Designing a minibinder against the ABC transporter subunit BraG-3

The binder covered a mixed surface of helices, loops and a short stretch of strand, where a band of hydrophobic side chains and exposed backbone was bordered by charged residues, many of them lysines and arginines. This surface belonged to BraG-3, the ATP-binding protein of a branched-chain amino acid ABC transporter from Archaeoglobi, and the sequence used may represent one domain of it. All structures and outcomes described here were predicted by computation, and none was checked by experiment.

Target sequence: MESLLKAENISVKLNGREILKKVTCWVERREIMLVLGPNGSGKSTLLKAMMGVVEHEGRVFLDGEDVTALKPSERFRLGLTLAPERLRVAKKLTVEENLAIAGDVERAFELFPELRPLANKRAGKLSGGERQMVVLARAFISNPKYLLLDEPFQGLFREVRGRVVELIHEASKKSGVVVVTHDEINEVFPMSEKTCVLVGGKAIYFGEGDGAEKLVKEMFM

Starting binder, 90 residues: DNKKKIKEAVAKILAAFTDLDDEELEFLEYELFMFLQNNKNDEDKFKEYIKALADDNDSGKDNKDEIVDAVKELYKVIKDDDDDDDDDDD

Modelled complex:
């Protein structure tokens, strides 16, 4: 029973400020963990620490292996993918060329048909919502064991948001999925097996969805 | 081994981007290896990708010769790995 991604006592300081304070949480394969909290609570920083993009105290475990000392590329090779809130895209490359970095471009167009007519458009000319679809498409086509999604609904029109909810559900049939979001909580929470609530850099709640229902409804719904 | 040499060549590419902060460099490292996982055998595509990244960053523009040299080293290692698969039985 070691098919999980675990953050253990994660603390992060950025520019002298303590952003995370000994946070412990985990997601199993084929589960969704929803991470909630007000702005500035450390939600994005938690995902970055799991991926190894930021320096941190504490440990990260991937399927029982301590990956704390591994670079993001090594964690990616072991099956961990991060869709960050703001991804640097190669502005002079086309949409198709940007998608090809992560895998099968045709699959990306199947997931986000809106991108197909934009295939030859330079990525620097995309709208915020179009750019967000590129970021998400890259994450989904990488087929990870664990998928970390940072504000995946931001910048998207309602119809695309609904599709992203469906894609998160489909990904969770094979992968552990961690979702950091302020949006679509009514849609994501019911399908989440675990919930982590961050306030002031601390996990004030971490546990199974059933135990979180009252708290989440009072604080975020 | 070849994995170590590839890591060293990628590190040289990253070192040329001197105006990126630590977080940005970690993201770039992640992206370069994602590219290599999916597109390793297409040297021309990698060169276009790196050129686009360099053009987007001041240090990348300033250090183009260092980037070009590191890319050549990377693909020398990648090609040597493929060419060292000797099917001769002599």
């Amino acid at each position: 029973m070691e098919s999980l991604l675990k953050a253990e006592n994660i603390s992060v300081k950025l520019n002298g400020r303590e952003i995370l304070k000994k946070v412990t949480c985990w997601v199993e394969r084929r589960e969704i963990m929803l991470v909630l909290g007000p702005n500035g609570s450390g939600k994005s920083t938690l995902l970055k620490a799991m991926m190894g993009v930021v320096e941190h105290e504490g440990r990260v475990f991937l399927d029982g292996e301590d990956v704390t000392a591994l670079k993001p590329s090594e964690r990616f090779r072991l099956g961990l993918t991060l869709a960050p809130e703001r991804l640097r895209v190669a502005k002079k490359l086309t949409v198709e060329e940007n998608l090809a970095i992560a895998g099968d471009v045709e699959r990306a167009f199947e997931l986000f048909p809106e991108l197909r007519p934009l295939a030859n458009k330079r990525a620097g000319k995309l709208s915020g919502g179009e750019r967000q679809m590129v970021v998400l498409a890259r994450a989904f086509i990488s087929n990870p064991k664990y998928l970390l999604l940072d504000e995946p609904f931001q910048g998207l029109f309602r119809e695309v948001r609904g599709r992203v909810v469906e894609l998160i559900h489909e990904a969770s049939k094979k992968s552990g999925v961690v979702v950091v979001t302020h949006d679509e909580i009514n849609e994501v929470f019911p399908m989440s097996e675990k919930t982590c609530v961050l306030v002031g850099g601390k996990a004030i709640y971490f546990g199974e969805g059933d135990g979180a229902e009252k708290l989440v409804k009072e604080m975020f719904m | 081994d070849n994995k170590k040499k590839i890591k060293e060549a990628v590190a040289k590419i990253l070192a040329a981007f001197t105006d990126l902060d630590d977080e940005e460099l970690e993201f770039l490292e992640y992206e370069l290896f994602m590219f290599l996982q999916n597109n390793k055998n297409d040297e021309d595509k990698f060169k276009e990708y790196i050129k686009a990244l360099a053009d987007d960053n001041d240090s990348g523009k300033d250090n183009k010769d260092e980037i070009v040299d590191a890319v050549k080293e990377l693909y020398k290692v990648i090609k040597d790995d493929d060419d060292d698969d000797d099917d001769d039985d002599d």

The starting binder made most of its contacts through helix 2, which lay across target V53, F76, L82 and I101. Helix 3 met the target loop from R88 to L93, and helix 1 contributed a salt bridge from binder K7 to target E74. In each trial a script mutated the parent sequence, meaning the best binder found up to that point, and the variant was compared with that parent.

Trial 1. The mutation E29N, in helix 2, was predicted to destabilize the complex severely. Binder E29 had rested against target K71 and S73 and hydrogen-bonded to the side chain and backbone of S73, whereas the asparagine kept no persistent contact with the target. Asparagine is shorter than glutamate and uncharged, so lost reach or lost attraction to the lysine might have mattered in this sequence. The starting design remained the parent.

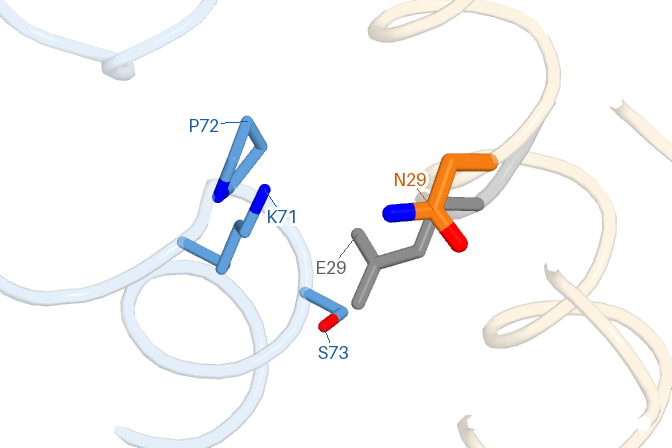
The E29N site with target K71, P72 and S73, showing the old side chain in gray, the new one in orange and target residues in blue. These views use one predicted model apiece and draw its polar contacts as dashes; only those that persist from model to model count as bonds in the text.

Trial 2. With E26R, also in helix 2, predicted affinity rose. The glutamate had touched target V53 and P72 and formed a salt bridge with K71. The arginine kept V53, lay against E55 and hydrogen-bonded to the backbone of G52. A long, positive side chain that donates hydrogen bonds plausibly suited this loop, which offered a backbone carbonyl and an acidic neighbor. Contacts around target R88 also shifted: binder F27 and E31 engaged it, E31 leaving target R138 to form a salt bridge there, while binder E24 and N57 let go of it. The gain may therefore have been partly indirect. E26R was carried forward.

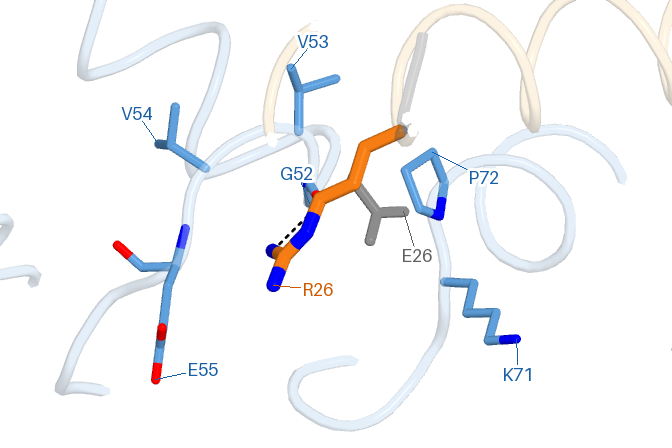
E26R shown with target G52, V53, V54, E55, K71 and P72.

Trial 3. E29N, now on the parent carrying R26, was predicted to bind much more weakly. This time the asparagine preserved the hydrogen bonds to target S73, although it no longer lay against that residue or K71. Binder F27 and E31 lost target R88, E31 returned to R138, and binder E24 regained its salt bridge with R88. Hydrogen bonding to the serine was evidently not enough to preserve predicted affinity, and the mutation was discarded.

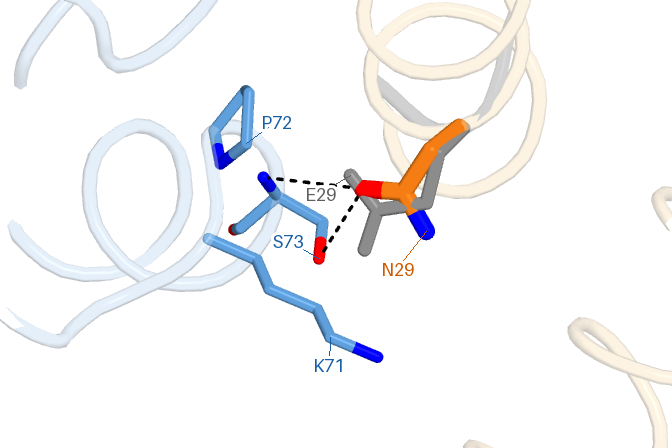
E29N beside target K71, P72 and S73.

Trial 4. F27Y, in helix 2, left predicted affinity essentially unchanged. The tyrosine met target V53, L82, P84 and R88 just as the phenylalanine had. The aromatic ring probably did the work at this largely nonpolar site, since the added hydroxyl gained no hydrogen bond to the target. The parent kept F27.

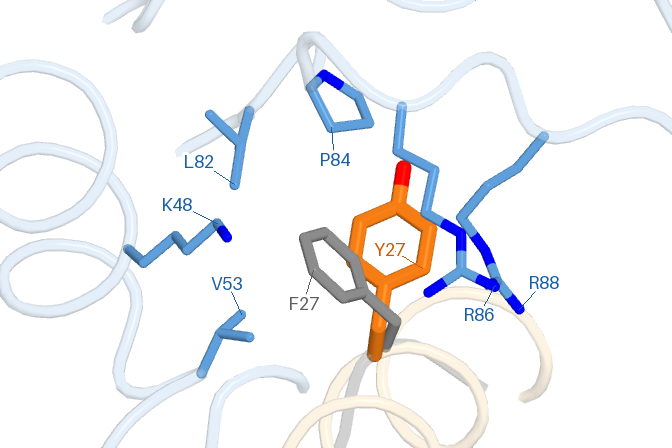
F27Y among target K48, V53, L82, P84, R86 and R88.

Trial 5. K3Y in helix 1 and E48K in helix 3 were introduced together, and their predicted effect was positive. Binder K3 had made no lasting contact, while the tyrosine settled against target R77, an arginine whose flat charged group is a common partner for aromatic rings. Binder E48 had sat near the similarly charged target E97. Its replacement by lysine turned that likely repulsion into a salt bridge and added contact with target L93. Binder E24 also recovered its salt bridge to target R88. Each mutation made chemical sense, but neither was tried alone, so the credit could not be divided. Both joined E26R in the parent sequence.

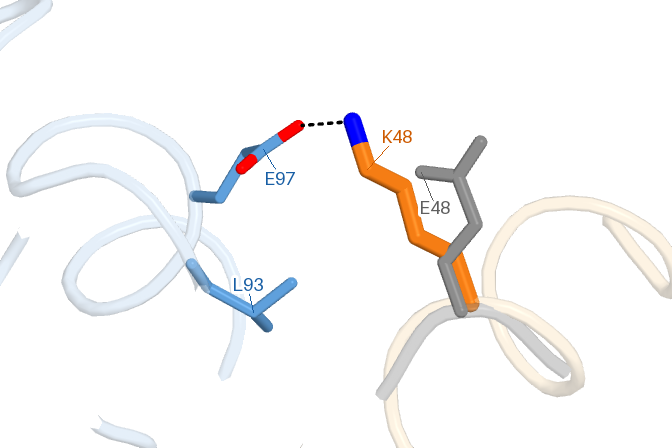
E48K with target L93 and E97.

Trial 6. On the updated parent, the predicted effect of F27Y was neutral. The phenylalanine here had also reached target K48, and the tyrosine gave up that contact while retaining V53, L82, P84 and R88. Either ring seemed adequate for the core of this site. The mutation was not adopted.

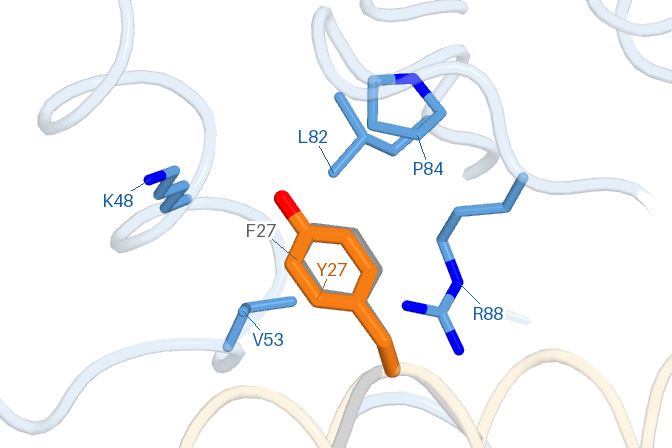
F27Y surrounded by target K48, V53, L82, P84 and R88.

Trial 7. V68D, in helix 4, was predicted to bind about as tightly as the parent. Neither the valine nor the aspartate engaged the target, which probably explains why so sharp a change in chemistry made little difference. Replacing a hydrophobic helix residue with aspartate can still harm folding, a separate question from binding. V68 was retained.

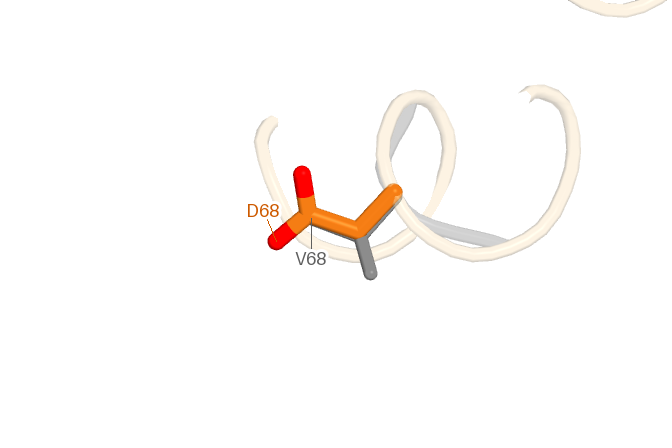
The V68D site, with no target residue near enough to be drawn.

Trial 8. Predicted affinity held steady with D1S, at the binder's amino terminus. This loop position had no regular partner on the target before or after the mutation, so removing its negative charge disturbed no contact. The parent was unchanged.

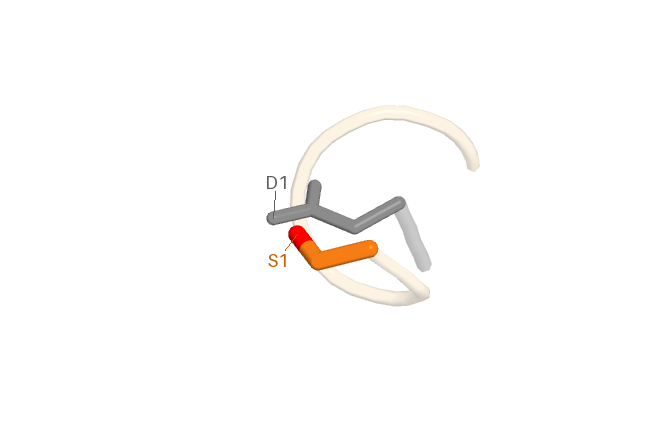
The D1S site, with no target residue in drawing range.

Trial 9. E29N, on the parent carrying Y3, R26 and K48, had no appreciable predicted effect. The asparagine lost target K71 but stayed against S73 and kept the hydrogen bonds to it. Binder R26 picked up target P72 and binder Y30 settled against target L82, while binder F27 lost target K48 and binder K48 loosened its contact with target E97. Because K71 was lost here without penalty, that loss alone could not explain trials 1 and 3. The cost of E29N appeared to depend on the surrounding sequence, for reasons the contacts did not fully reveal. E29 stayed in the parent.

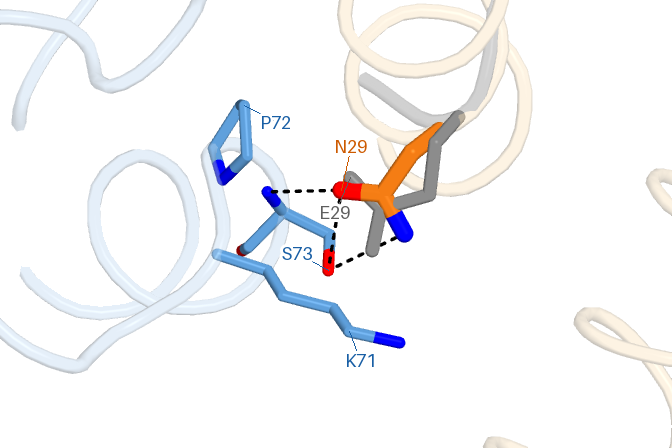
E29N next to target K71, P72 and S73.

Trial 10. The pair E24W in helix 2 and D56W in helix 3 was predicted to destabilize the complex strongly. Binder E24 had formed salt bridges with target R86 and R88, whereas the tryptophan merely leaned on R88. Binder D56 had touched target K91 and hydrogen-bonded to its backbone, and its replacement lay against R88 and V89 instead. Binder E31 also moved from target R88 to R138, and binder F27 lost target K48. Bulky neutral rings were probably a poor exchange for carboxylates beside this basic loop, although the individual contributions were not separated. Neither mutation was kept.

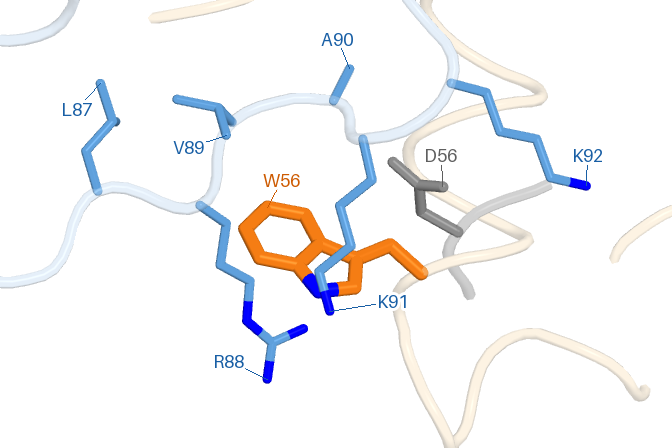
D56W with the target stretch L87, R88, V89, A90, K91 and K92.

Trial 11. D88A, in the binder's acidic tail, was predicted neither to stabilize nor to destabilize the complex. Aspartate and alanine alike stayed clear of the target, suggesting that this charge contributed little despite the many basic residues around the site. The parent stood.

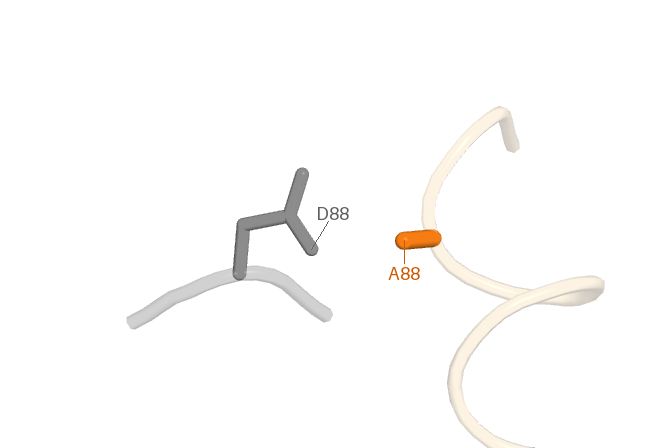
The D88A site, with the old binder laid onto the new pose and no target residue close enough to draw.

Trial 12. E29N combined with F33G, a turn further along helix 2, gave about the same predicted affinity as the parent. The asparagine still hydrogen-bonded to target S73 but lost K71. Binder F33 had covered S73, while the glycine only grazed S73 and F76. Binder R26 lost a salt bridge that it made with target E55 in the parent and gained contact with V54, and binder Y30 gained contact with target L82. Since E29N alone had been neutral on this parent, the F33 ring appeared dispensable, at least alongside N29. The variant was set aside.

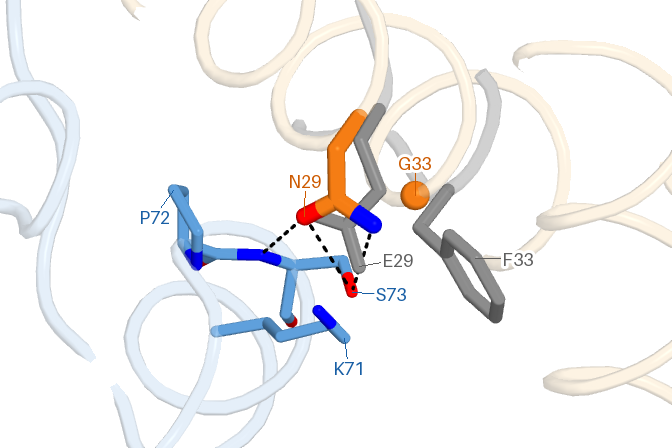
E29N and F33G with target K71, P72 and S73.

Trial 13. With L28K, in helix 2, predicted affinity scarcely moved. The leucine had only brushed target R88, and the lysine placed a positive charge near that arginine. Binder K48 loosened its contact with target E97, and binder D56 lost its hydrogen bond to the backbone of target K91. A flexible lysine at the rim can turn toward solvent, which may explain why the charge was tolerated. The parent kept L28.

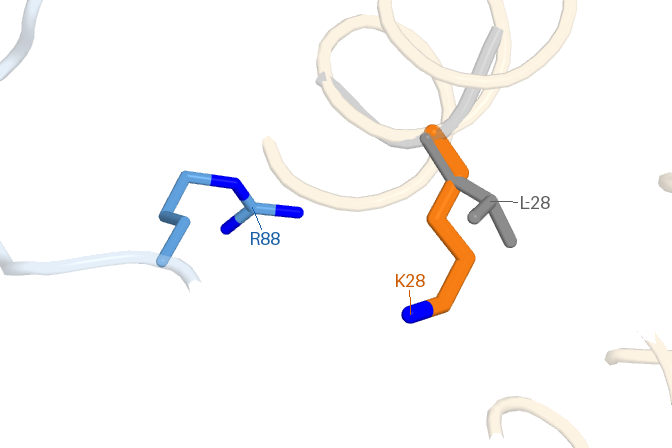
L28K near target R88.

Trial 14. Y3H in helix 1 together with D56H in helix 3 was predicted to bind far more weakly. The smaller ring at position 3 hardly reached target R77, and H56 still touched target K91 but lacked the backbone hydrogen bond. Binder E24 lost its salt bridge to target R86, binder F27 lost target K48 and R88, and binder E31 gained a salt bridge to target R138. As in trial 10, a large penalty accompanied replacement of D56, but a second mutation again prevented assigning the blame. The hydrogen bond alone was an unlikely explanation, having vanished harmlessly in trial 13. Both mutations were dropped.

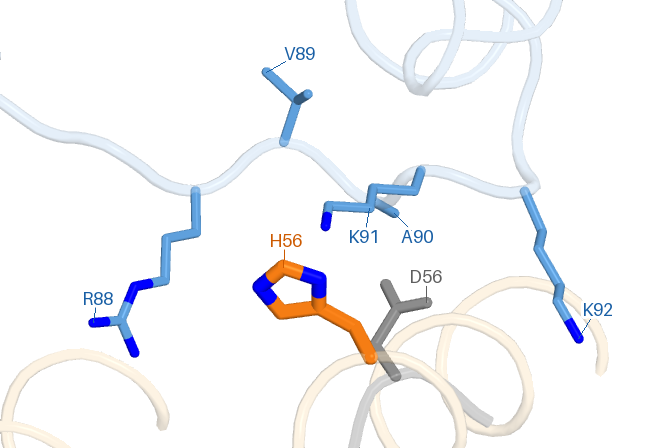
D56H beside target R88, V89, A90, K91 and K92.

Trial 15. Predicted affinity fell with F35A, in helix 2. The alanine still touched target I101, as the phenylalanine had, but neighboring binder M34 lost its contact with that residue. Further away, binder E24 lost its salt bridge to target R86 and binder F27 lost target R88. The large ring probably buried I101 better than a methyl group could, and may have helped to seat the whole helix. F35 was retained.

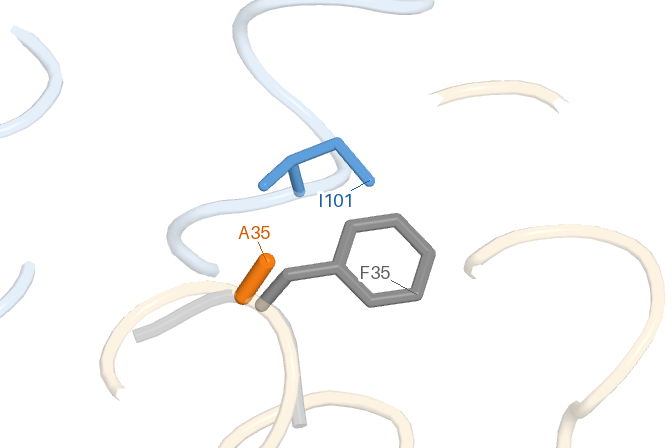
F35A against target I101.

Trial 16. D58Q in helix 4 and D87K in the tail together had a negligible predicted effect. Neither position made a sustained contact with the target in either form, so making the binder less negative at these sites seemed to matter little. The parent was left as it was.

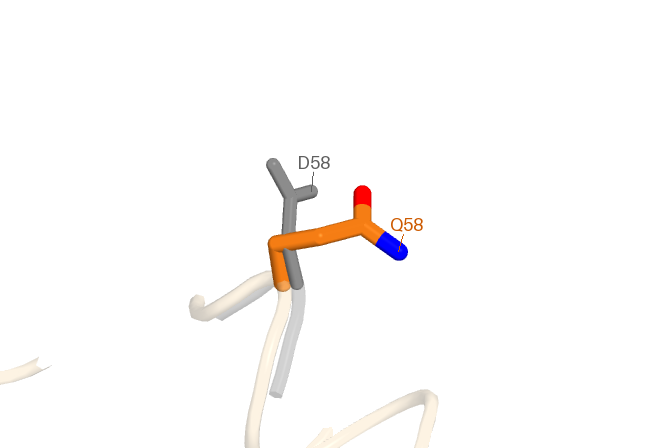
The D58Q site, with no target residue near enough to appear.

Trial 17. L53K, in helix 3, was predicted to bind much as the parent did. The leucine's contact with target A90 disappeared, and the lysine brought its positive charge near target R88. Both changes looked unfavorable on chemical grounds, and the contacts did not explain why they cost so little. L53 was kept.

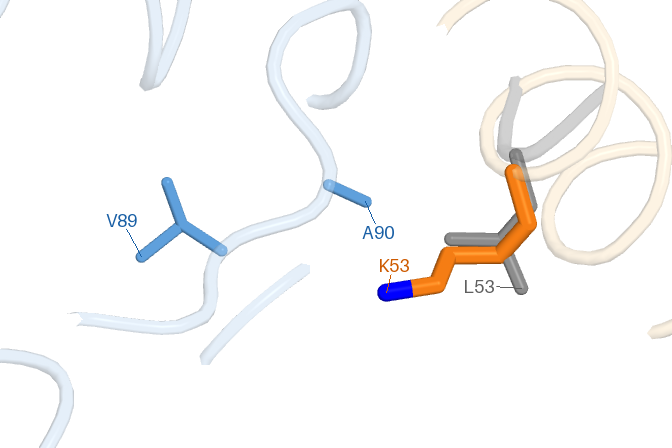
L53K with target V89 and A90.

Trial 18. For F27Y combined with E29S, both in helix 2, the predicted effect was strongly negative. The tyrosine kept target V53, L82 and P84 but lost K48 and R88. The serine made only glancing contact with target S73, without the glutamate's hydrogen bonds or its contact with K71. Binder R26 moved its backbone hydrogen bond from target G52 to V53 and picked up P72, binder E24 lost target R86, and binder E31 shifted toward target R138. F27Y alone had been neutral on this parent, which pointed to E29S, by itself or in combination with the tyrosine. Serine was probably too short to hold S73. Neither mutation was carried forward.

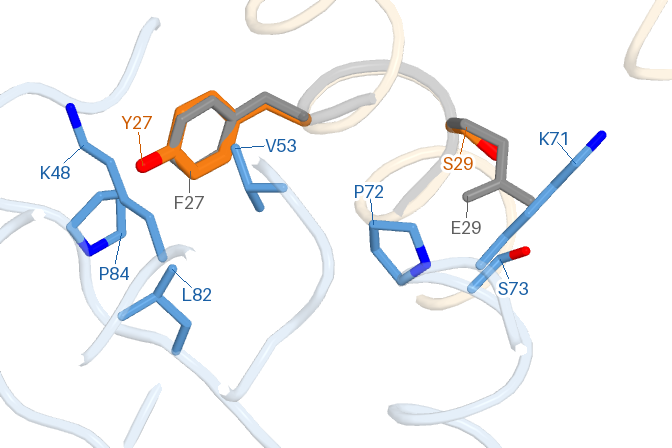
F27Y and E29S with target K48, V53, K71, P72, S73, L82 and P84.

The best design overall was the parent sequence established in trial 5, carrying K3Y, E26R and E48K. It was predicted to bind much more tightly than the starting binder, and its interface was modelled with confidence.

Final binder: DNYKKIKEAVAKILAAFTDLDDEELRFLEYELFMFLQNNKNDEDKFKKYIKALADDNDSGKDNKDEIVDAVKELYKVIKDDDDDDDDDDD

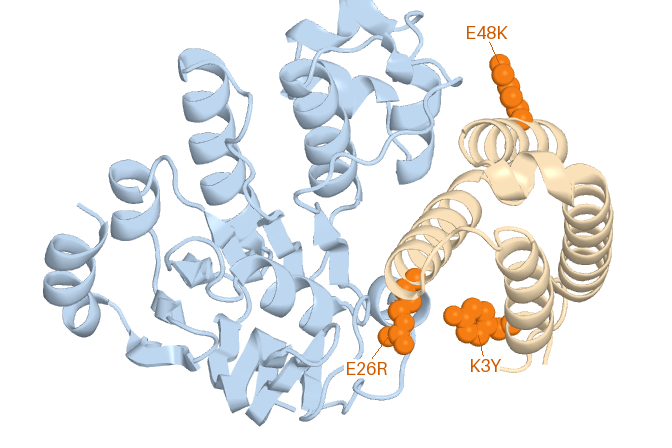
The whole final complex, with the target in pale blue, the binder in pale orange and the side chains that differ from the start as orange spheres.

For this target, the predictions favored a helix presenting large hydrophobic side chains along the center of the site. Binder position 27 took either phenylalanine or tyrosine against target V53, L82 and P84, and position 35 preferred phenylalanine to alanine against target I101. Binder Y30, M34 and Y49 completed this core, while N38 and N39 hydrogen-bonded to the target backbone from A100 to A102, although none of these was varied.

At the rim, the predictions favored side chains matched to their local partners. Arginine suited binder position 26, beside target G52 and E55. Tyrosine at position 3, against target R77, and lysine at position 48, opposite target E97, were favored as a pair. Position 29 was safest as a glutamate hydrogen-bonding to target S73, since asparagine was tolerated only on the last parent. Acidic residues at binder positions 24, 31 and 56 faced the basic target loop containing R86, R88 and K91, and every variant of the last parent that was predicted to bind more weakly had lost the salt bridge from binder E24 to target R86.

The changes to avoid, according to the predictions, were shortening binder residue 29 to serine, shrinking F35, and the paired mutations that replaced D56 and either E24 or Y3 with tryptophans or histidines. Mutations at binder positions 28, 33 and 53, and those tried away from the interface, brought no predicted gain.